The target is Immunity protein 8 from Micromonospora, and the sequence used here may be just one domain of it.

Target sequence: MRAEVRQVRFPDLETGQPFDRVNTVQLAEVYVGVVGEPGEEHYQVTACTPAALVDLLAKQSFLLGRHWLFVAEFSPATVEAALRKLIGNIEASRRVELAQKVGRIGLWEFEDYCG

The binder is a minibinder of 77 residues.

Starting sequence: HKRRRKMVMILTPEEVVEEFLRIVRKYEDKPGGDFLLEEEEDEEGEYVEIDNELGNEIIIRKKGDKFILEFYEVIEN

In silico complex, binder last:
Amino acid sequence: MRAEVRQVRFPDLETGQPFDRVNTVQLAEVYVGVVGEPGEEHYQVTACTPAALVDLLAKQSFLLGRHWLFVAEFSPATVEAALRKLIGNIEASRRVELAQKVGRIGLWEFEDYCG
Amino acid sequence: HKRRRKMVMILTPEEVVEEFLRIVRKYEDKPGGDFLLEEEEDEEGEYVEIDNELGNEIIIRKKGDKFILEFYEVIEN
């Protein structure tokens, strides 16, 4: 079975908040299903630019988190394209294995209903 | 067998942004070239470990008012 991205949302951009394309951190909510099957799982990825990471590290003793995607410049289209490329190549024999592989990219938040 | 070369640089904040940006841009259009933070590791200070599926790895560590950037880049013979 092969993973596919069904939808990517950027909730902070949906509120109309301004951002600097070369210095920003943006949450991506990523919905991932199995090709040819109904249902999807919810994952979270943090999109970050190099300047934003450096600013965070200058202010903090450490960074706690994983599932960050680093992009030269942020745009919704660029981040969605990267996620579709990264996730769309993931295959596994079982759904749990597929979710674990996708979970290397995004923080897995289990959805309790899958049809 | 793939091999990696190691580069270590001590950089100002502005210089580490420029170098990290250069590395991200170098790989952004390659299959498996997108960089991800795979682990959070910090019992000794401010650092992150960032890699891509090609096996390239960036480690950024804060040291005083400077940063240490280590880049392990895969090379093909």

The site on the target is largely hydrophobic. It takes in a helix carrying Pro50, Leu53, Val54 and Leu57, a loop from Gln60 to His67, a strand from Trp68 to Val71, and another helix carrying Lys85 and Leu86. The starting binder lays helix 1 across the target's Pro50, Phe70 and Ala72, and pairs strand 2 with the target's strand.

All structures here are predicted, and every binding outcome is inferred from them rather than measured. Each substitution is made in the binder, and each variant is compared with its parent, the best design up to that point.

## Variant 1: p.Phe67Gly

If the binder is given p.Phe67Gly, it is predicted to bind the target far worse. In the parent, Phe67 on strand 5 rests against the target's Val54 and Leu57. The variant cannot be placed reliably on the target. Glycine has no side chain to cover these hydrophobic residues, and its flexibility may also weaken the strand.

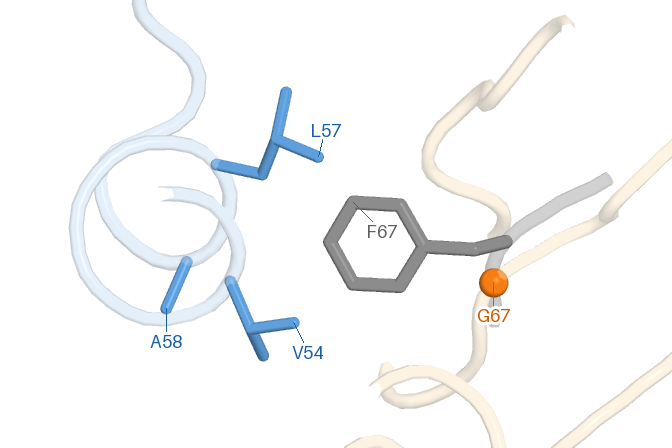
Close-up of p.Phe67Gly, with the old side chain in gray, the new residue in orange, and target Val54, Leu57 and Ala58 in blue. Each close-up shows one of several predicted models, with close polar atoms joined by dashes; the description keeps to bonds found in a majority of the models.

## Variant 2: p.Arg25Trp

With p.Arg25Trp applied, predicted binding is greatly reduced. The parent's Arg25, on helix 1, lies against target Ala72 and forms a salt bridge with target Glu73. No dependable complex emerges with tryptophan, which suggests that a bulky neutral ring is a poor replacement for a flexible, positively charged side chain here.

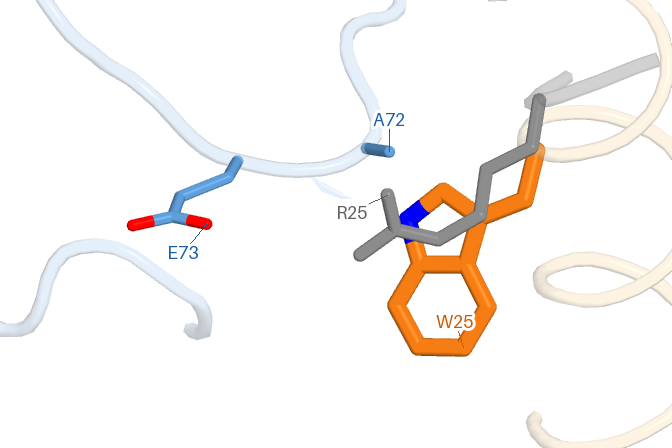
Close-up of p.Arg25Trp beside target Ala72 and Glu73.

## Variant 3: p.Arg25Met

For the binder carrying p.Arg25Met, the computed association is strongly disfavored relative to the parent. Methionine keeps much of the length and flexibility that arginine brings to target Ala72 and Glu73, yet the binding mode is again uncertain. Bulk alone therefore seems an unlikely explanation, and the lost charge or polarity a more plausible one.

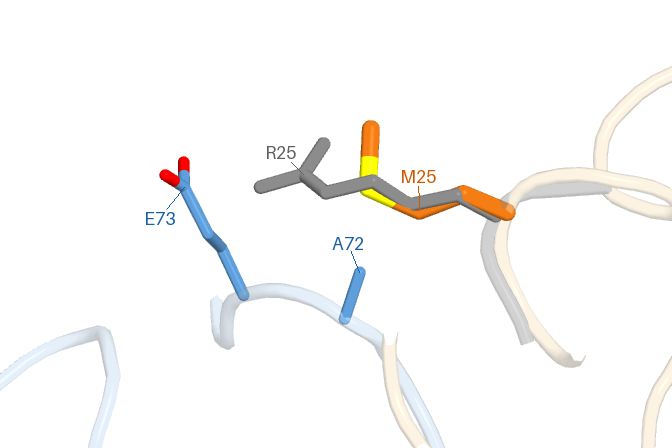
The p.Arg25Met variant overlaid on the parent's pose, with target Ala72 and Glu73.

## Variant 4: p.Phe35Met

Modeling suggests that p.Phe35Met greatly loosens binding compared with the parent. Binder Phe35, on strand 2, shares a backbone hydrogen bond with target Phe70. Methionine could make the same bond, so that contact does not explain why the variant lacks a well-defined position on the target. The aromatic ring may help hold the binder's strand in shape.

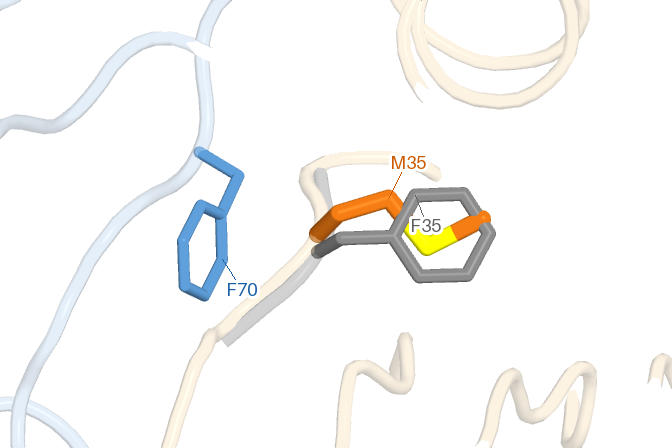
The p.Phe35Met variant overlaid on the parent's pose, with target Phe70.

## Variant 5: p.Leu36His and p.Glu40Leu

If the binder is given p.Leu36His and p.Glu40Leu, it is expected to bind far worse. On the parent's strand 2, Leu36 contacts target Leu69 and Leu86, while Glu40 hydrogen-bonds to the backbone of target Gly65. The variant yields no trustworthy complex. Histidine brings polarity to a hydrophobic patch and leucine cannot make the side-chain hydrogen bond, so either or both could be responsible.

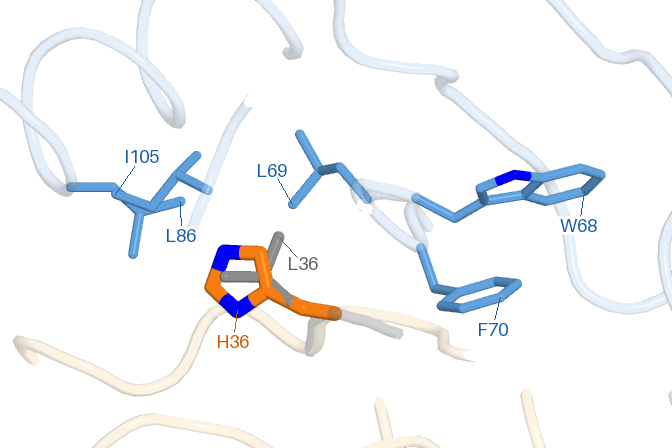
The p.Leu36His substitution overlaid on the parent's pose, with target Trp68, Leu69, Phe70, Leu86 and Ile105.

## Variant 6: p.Lys62Gly

With p.Lys62Gly applied, binding is predicted to fall sharply. The parent's Lys62 reaches from strand 4 to target Ala58, touching it and hydrogen-bonding to its backbone. With glycine, the binder's placement is unresolved. Losing this link to the target helix may be the cause, as may added flexibility in the binder's strand.

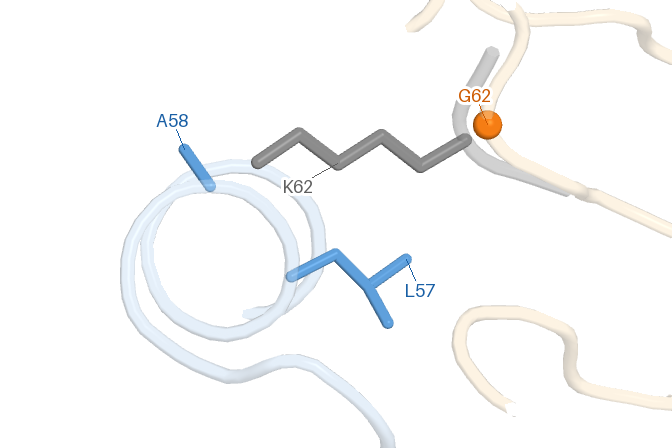
Close-up of p.Lys62Gly beside target Leu57 and Ala58.

## Variant 7: p.Val17Asp and p.Val24Met

For the binder carrying p.Val17Asp and p.Val24Met, the predicted association is much less favorable than the parent's. On binder helix 1, Val17 meets target Pro50, Ala51 and Val54, and Val24 meets target Val71 and Ala72. The variant has no clear binding mode. Burying aspartate's charge against a nonpolar surface is probably costly, but its effect cannot be separated from that of the longer methionine.

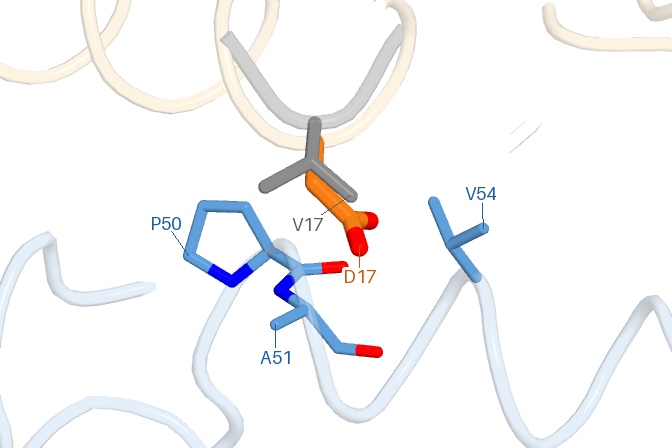
The p.Val17Asp substitution overlaid on the parent's pose, with target Pro50, Ala51 and Val54.

## Variant 8: p.Asp42Val

The modeled complex suggests that p.Asp42Val loosens binding. In the parent, Asp42 sits in a loop and only grazes target Phe62. Valine makes no consistent target contact, although binder Glu38 gains packing against target Arg104. These contacts do not account for the decline, and the starting design remains the parent.

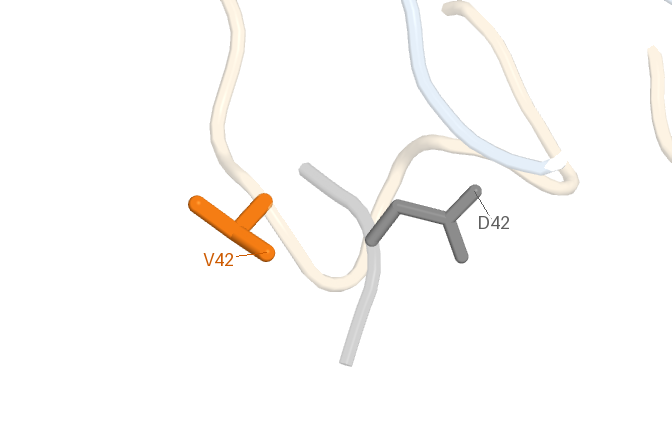
Close-up of p.Asp42Val, with the parent overlaid on the variant's pose and no target residue near enough to draw.

## Variant 9: p.Glu46Gln

If the binder is given p.Glu46Gln, it is predicted to bind far better. On binder strand 3, Glu46 lies against target Ser61, whereas glutamine lies against target Gln60. Elsewhere, binder Glu40 gains a hydrogen bond to the backbone of target Leu64, and binder Asp42 and Ile60 gain contact with target Leu63 and Leu57, respectively. Binder Leu37 loses its backbone bond to target His67, and binder Val48 loses touch with target Leu63.

Glutamine is close to glutamate in size but neutral, so the benefit plausibly comes from removing a negative charge beside the target loop. This variant becomes the parent.

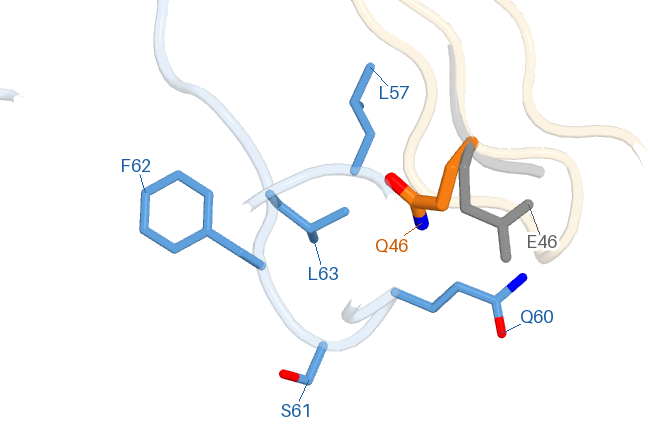
Close-up of p.Glu46Gln with target Leu57, Gln60, Ser61, Phe62 and Leu63.

## Variant 10: p.Val48Lys

With p.Val48Lys applied, modeled binding is much weaker. The parent's Val48, on strand 3, nestles against target Leu53 and Leu57, and the variant cannot be positioned with confidence. A long, charged side chain probably fits poorly against these leucines, where little could compensate for the water it must shed.

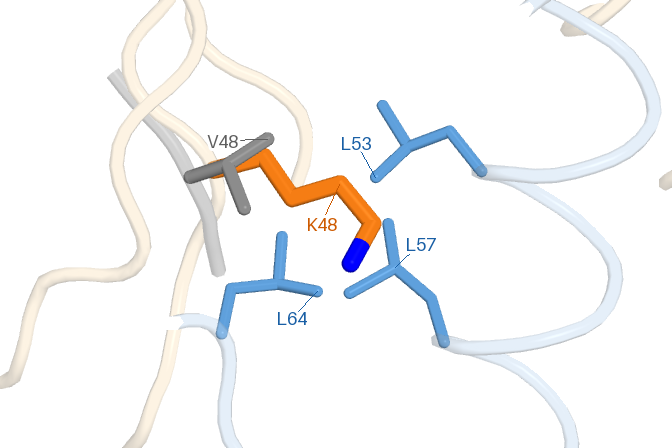
The p.Val48Lys variant overlaid on the parent's pose, with target Leu53, Leu57 and Leu64.

## Variant 11: p.Ile50Trp

For the binder carrying p.Ile50Trp, the computed association is heavily disfavored. Binder Ile50, also on strand 3, sits against target Phe70 in the parent, but tryptophan gives no reliable arrangement. Both side chains are hydrophobic, so the likely difficulty is that the large indole ring exceeds the available space.

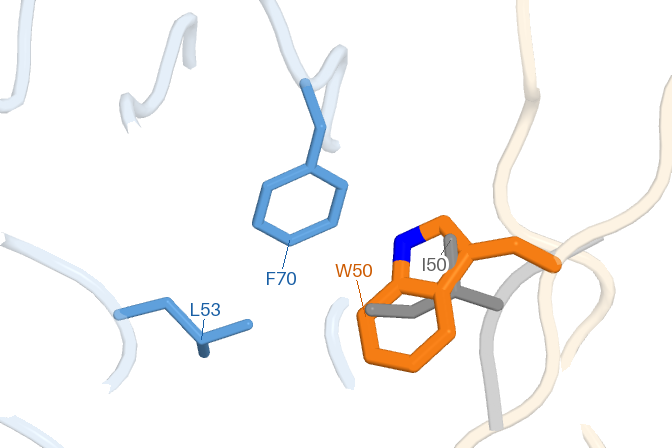
Close-up of p.Ile50Trp beside target Leu53 and Phe70.

## Variant 12: p.Phe20Val

Modeling suggests that p.Phe20Val makes binding far looser than the parent's. Binder Phe20 extends from helix 1 to target Pro50, Leu53 and Phe70. With valine, the complex is poorly defined. Valine may be too short to reach across this patch, and its branching next to the backbone is generally unfavorable in a helix.

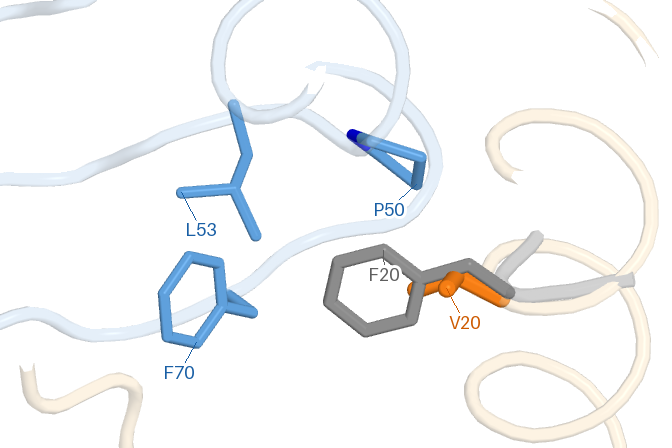
The p.Phe20Val variant overlaid on the parent's pose, with target Pro50, Leu53 and Phe70.

## Variant 13: p.Val16Leu and p.Phe20Leu

If the binder is given p.Val16Leu and p.Phe20Leu, it is expected to bind better. Binder Leu16 keeps valine's contact with target Val54, while Leu20 keeps target Pro50 and Phe70 but gives up Leu53. Binder Val24 and Phe35 gain packing against target Phe70, and binder Glu39 against target Leu63. Contacts are lost between binder Leu36 and target Leu86, and between binder Glu40 and target Leu64.

One side chain grows while its neighbor a turn along helix 1 shrinks, which may let the binder settle around target Phe70. Neither substitution is tested alone, so the credit belongs to the pair. Both join p.Glu46Gln in the new parent.

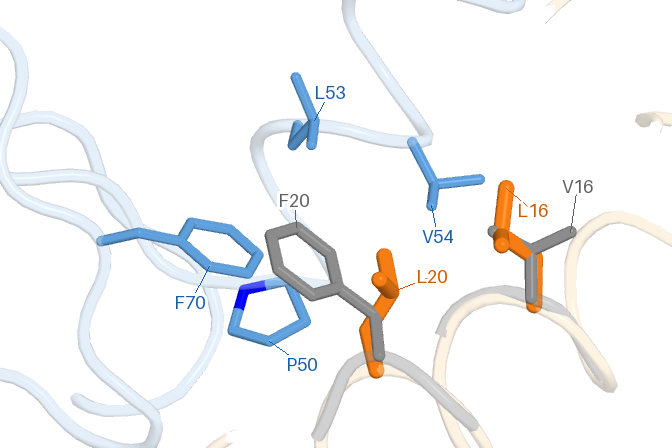
Close-up of p.Val16Leu and p.Phe20Leu with target Pro50, Leu53, Val54 and Phe70.

## Variant 14: p.Leu37Lys

With p.Leu37Lys applied, predicted binding is roughly maintained. The parent's Leu37, on strand 2, contacts the target's Leu53, Trp68 and Phe70. Lysine trades target Leu53 for Leu63, keeps the backbone pairing with target Trp68, and adds hydrogen bonds to the target backbone at Leu63, Gly65 and His67.

Elsewhere, binder Leu36, Glu40 and Ile60 gain packing, while binder Leu20, Val24 and Phe35 lose theirs against target Phe70. Lysine's hydrocarbon stem appears to stand in for leucine while its amine finds polar partners, with gains and losses about balancing. The parent is retained.

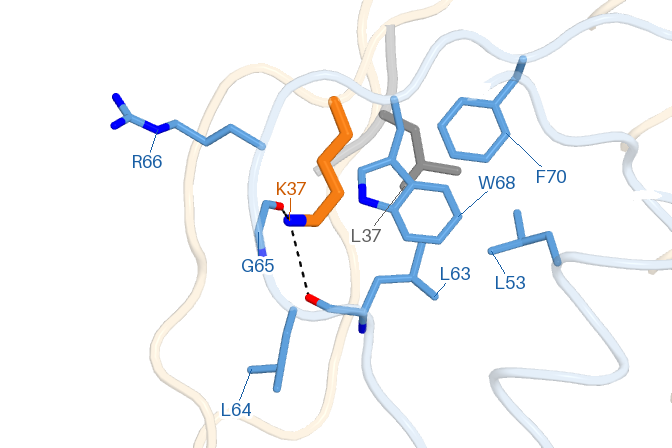
Close-up of p.Leu37Lys with target Leu53, Leu63 to Arg66, Trp68 and Phe70.

## Variant 15: p.Arg25Lys

For the binder carrying p.Arg25Lys, the modeled association is on par with the parent. Both side chains lie against target Ala72. Taken with the tryptophan and methionine results, this suggests a preference for a flexible, positive residue. Neither shows the earlier salt bridge to target Glu73, however, so that particular bond seems dispensable. Arginine stays in the parent.

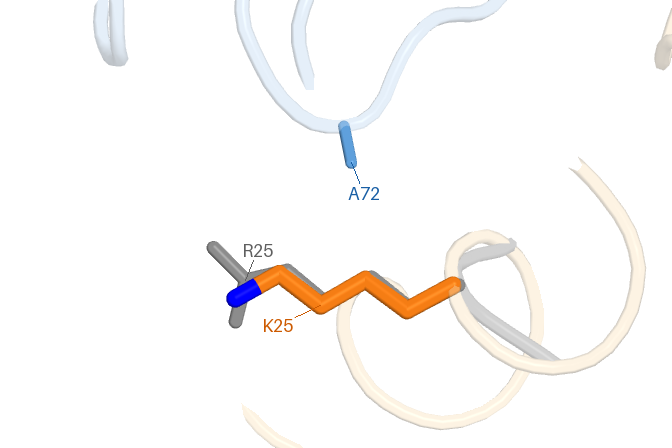
Close-up of p.Arg25Lys beside target Ala72.

## Variant 16: p.Pro13Leu

The modeled complex suggests that p.Pro13Leu leaves binding essentially unchanged. On binder helix 1, Pro13 only brushes target Val54, and leucine makes fuller contact with it. Binder Lys62 also gains contact with target Gln60, but binder Val17 loses target Pro50, which may offset the gains. The substitution is not carried forward.

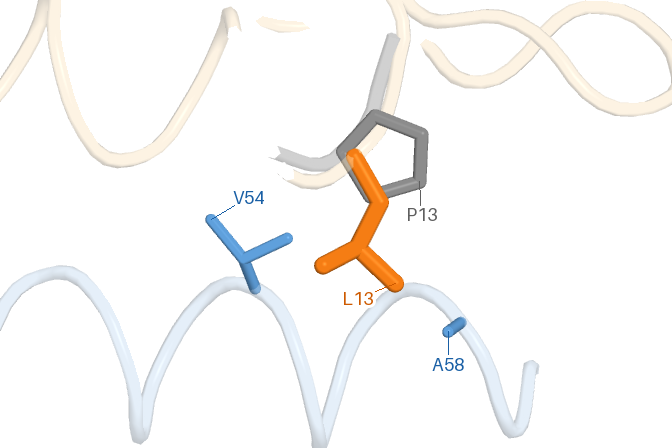
Close-up of p.Pro13Leu beside target Val54 and Ala58.

## Variant 17: p.Arg25Phe and p.Glu53Lys

If the binder is given p.Arg25Phe and p.Glu53Lys, it is predicted to bind far worse. The parent's Arg25 rests on target Ala72, and its loop residue Glu53 scarcely reaches target Leu86. No convincing complex is obtained for the variant. The result agrees with the other neutral replacements of binder Arg25, but the charge reversal in the loop could also be responsible.

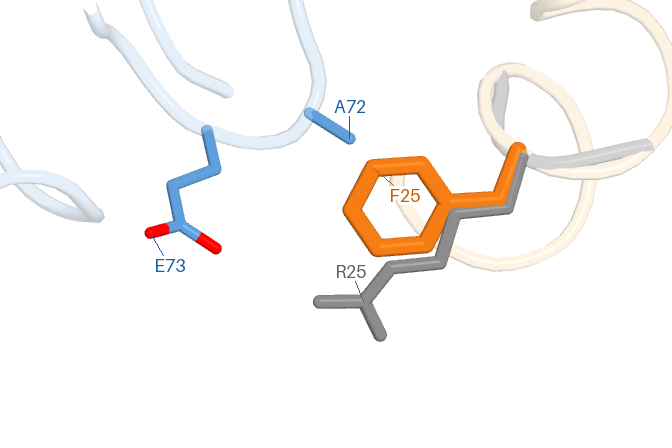
The p.Arg25Phe substitution overlaid on the parent's pose, with target Ala72 and Glu73.

## Variant 18: p.Gln46Ser

With p.Gln46Ser applied, binding is expected to stay about the same. In the current parent, Gln46 only skims target Ser61 and Phe62, while serine sits against Phe62. Similar results for neutral, polar side chains of different lengths support the inference that losing glutamate's charge matters more than any particular contact. The parent keeps glutamine.

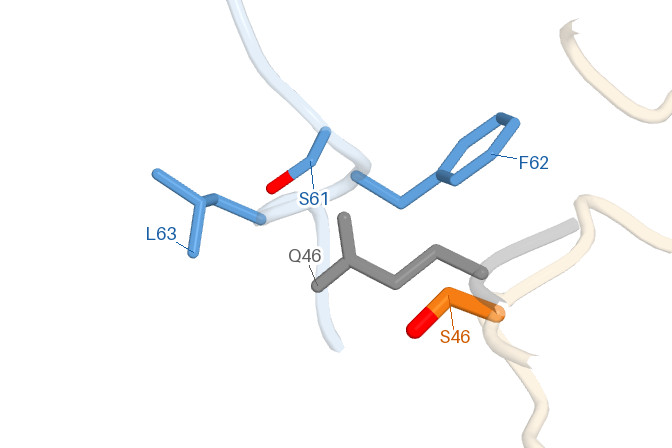
Close-up of p.Gln46Ser with target Ser61, Phe62 and Leu63.

## Final design

The best design overall is variant 13, which carries p.Val16Leu, p.Phe20Leu and p.Glu46Gln. It is predicted to bind far better than the starting design, and its interface is modeled with confidence.

Final sequence: HKRRRKMVMILTPEELVEELLRIVRKYEDKPGGDFLLEEEEDEEGQYVEIDNELGNEIIIRKKGDKFILEFYEVIEN

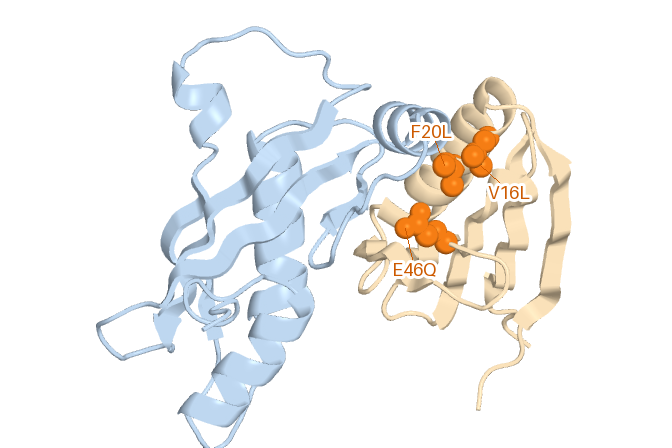
The whole final complex, with the target in pale blue, the binder in pale orange, and side chains that differ from the start as orange spheres.

## What the target wants from a binder

The predictions favor well-fitted hydrophobic side chains over the target's Pro50, Leu53, Val54, Leu57 and Phe70. The binder supplies Leu16, Val17, Leu20, Leu21 and Val24 from helix 1, and Val48, Ile50 and Phe67 from its strands. They also favor strand pairing of binder Phe35 and Leu37 with target Phe70 and Trp68, with binder Leu36 covering target Leu69. Lysine is tolerated at binder position 37, where it can reach the target's backbone.

Around this core, the predictions favor arginine or lysine at binder position 25, lysine at 62, and neutral, polar glutamine or serine at 46. In the final model, binder Asp34 forms a salt bridge with target Lys85, as do binder Glu38 and Glu40 with target Arg66, though no variant isolates their value.

On the binder, the predictions argue against valine at 20 or 42, tryptophan or methionine at 25, methionine at 35, glutamate at 46, lysine at 48, tryptophan at 50, and glycine at 62 or 67. Aspartate at 17, histidine at 36 and phenylalanine at 25 are also suspect, although each appears only alongside a second substitution.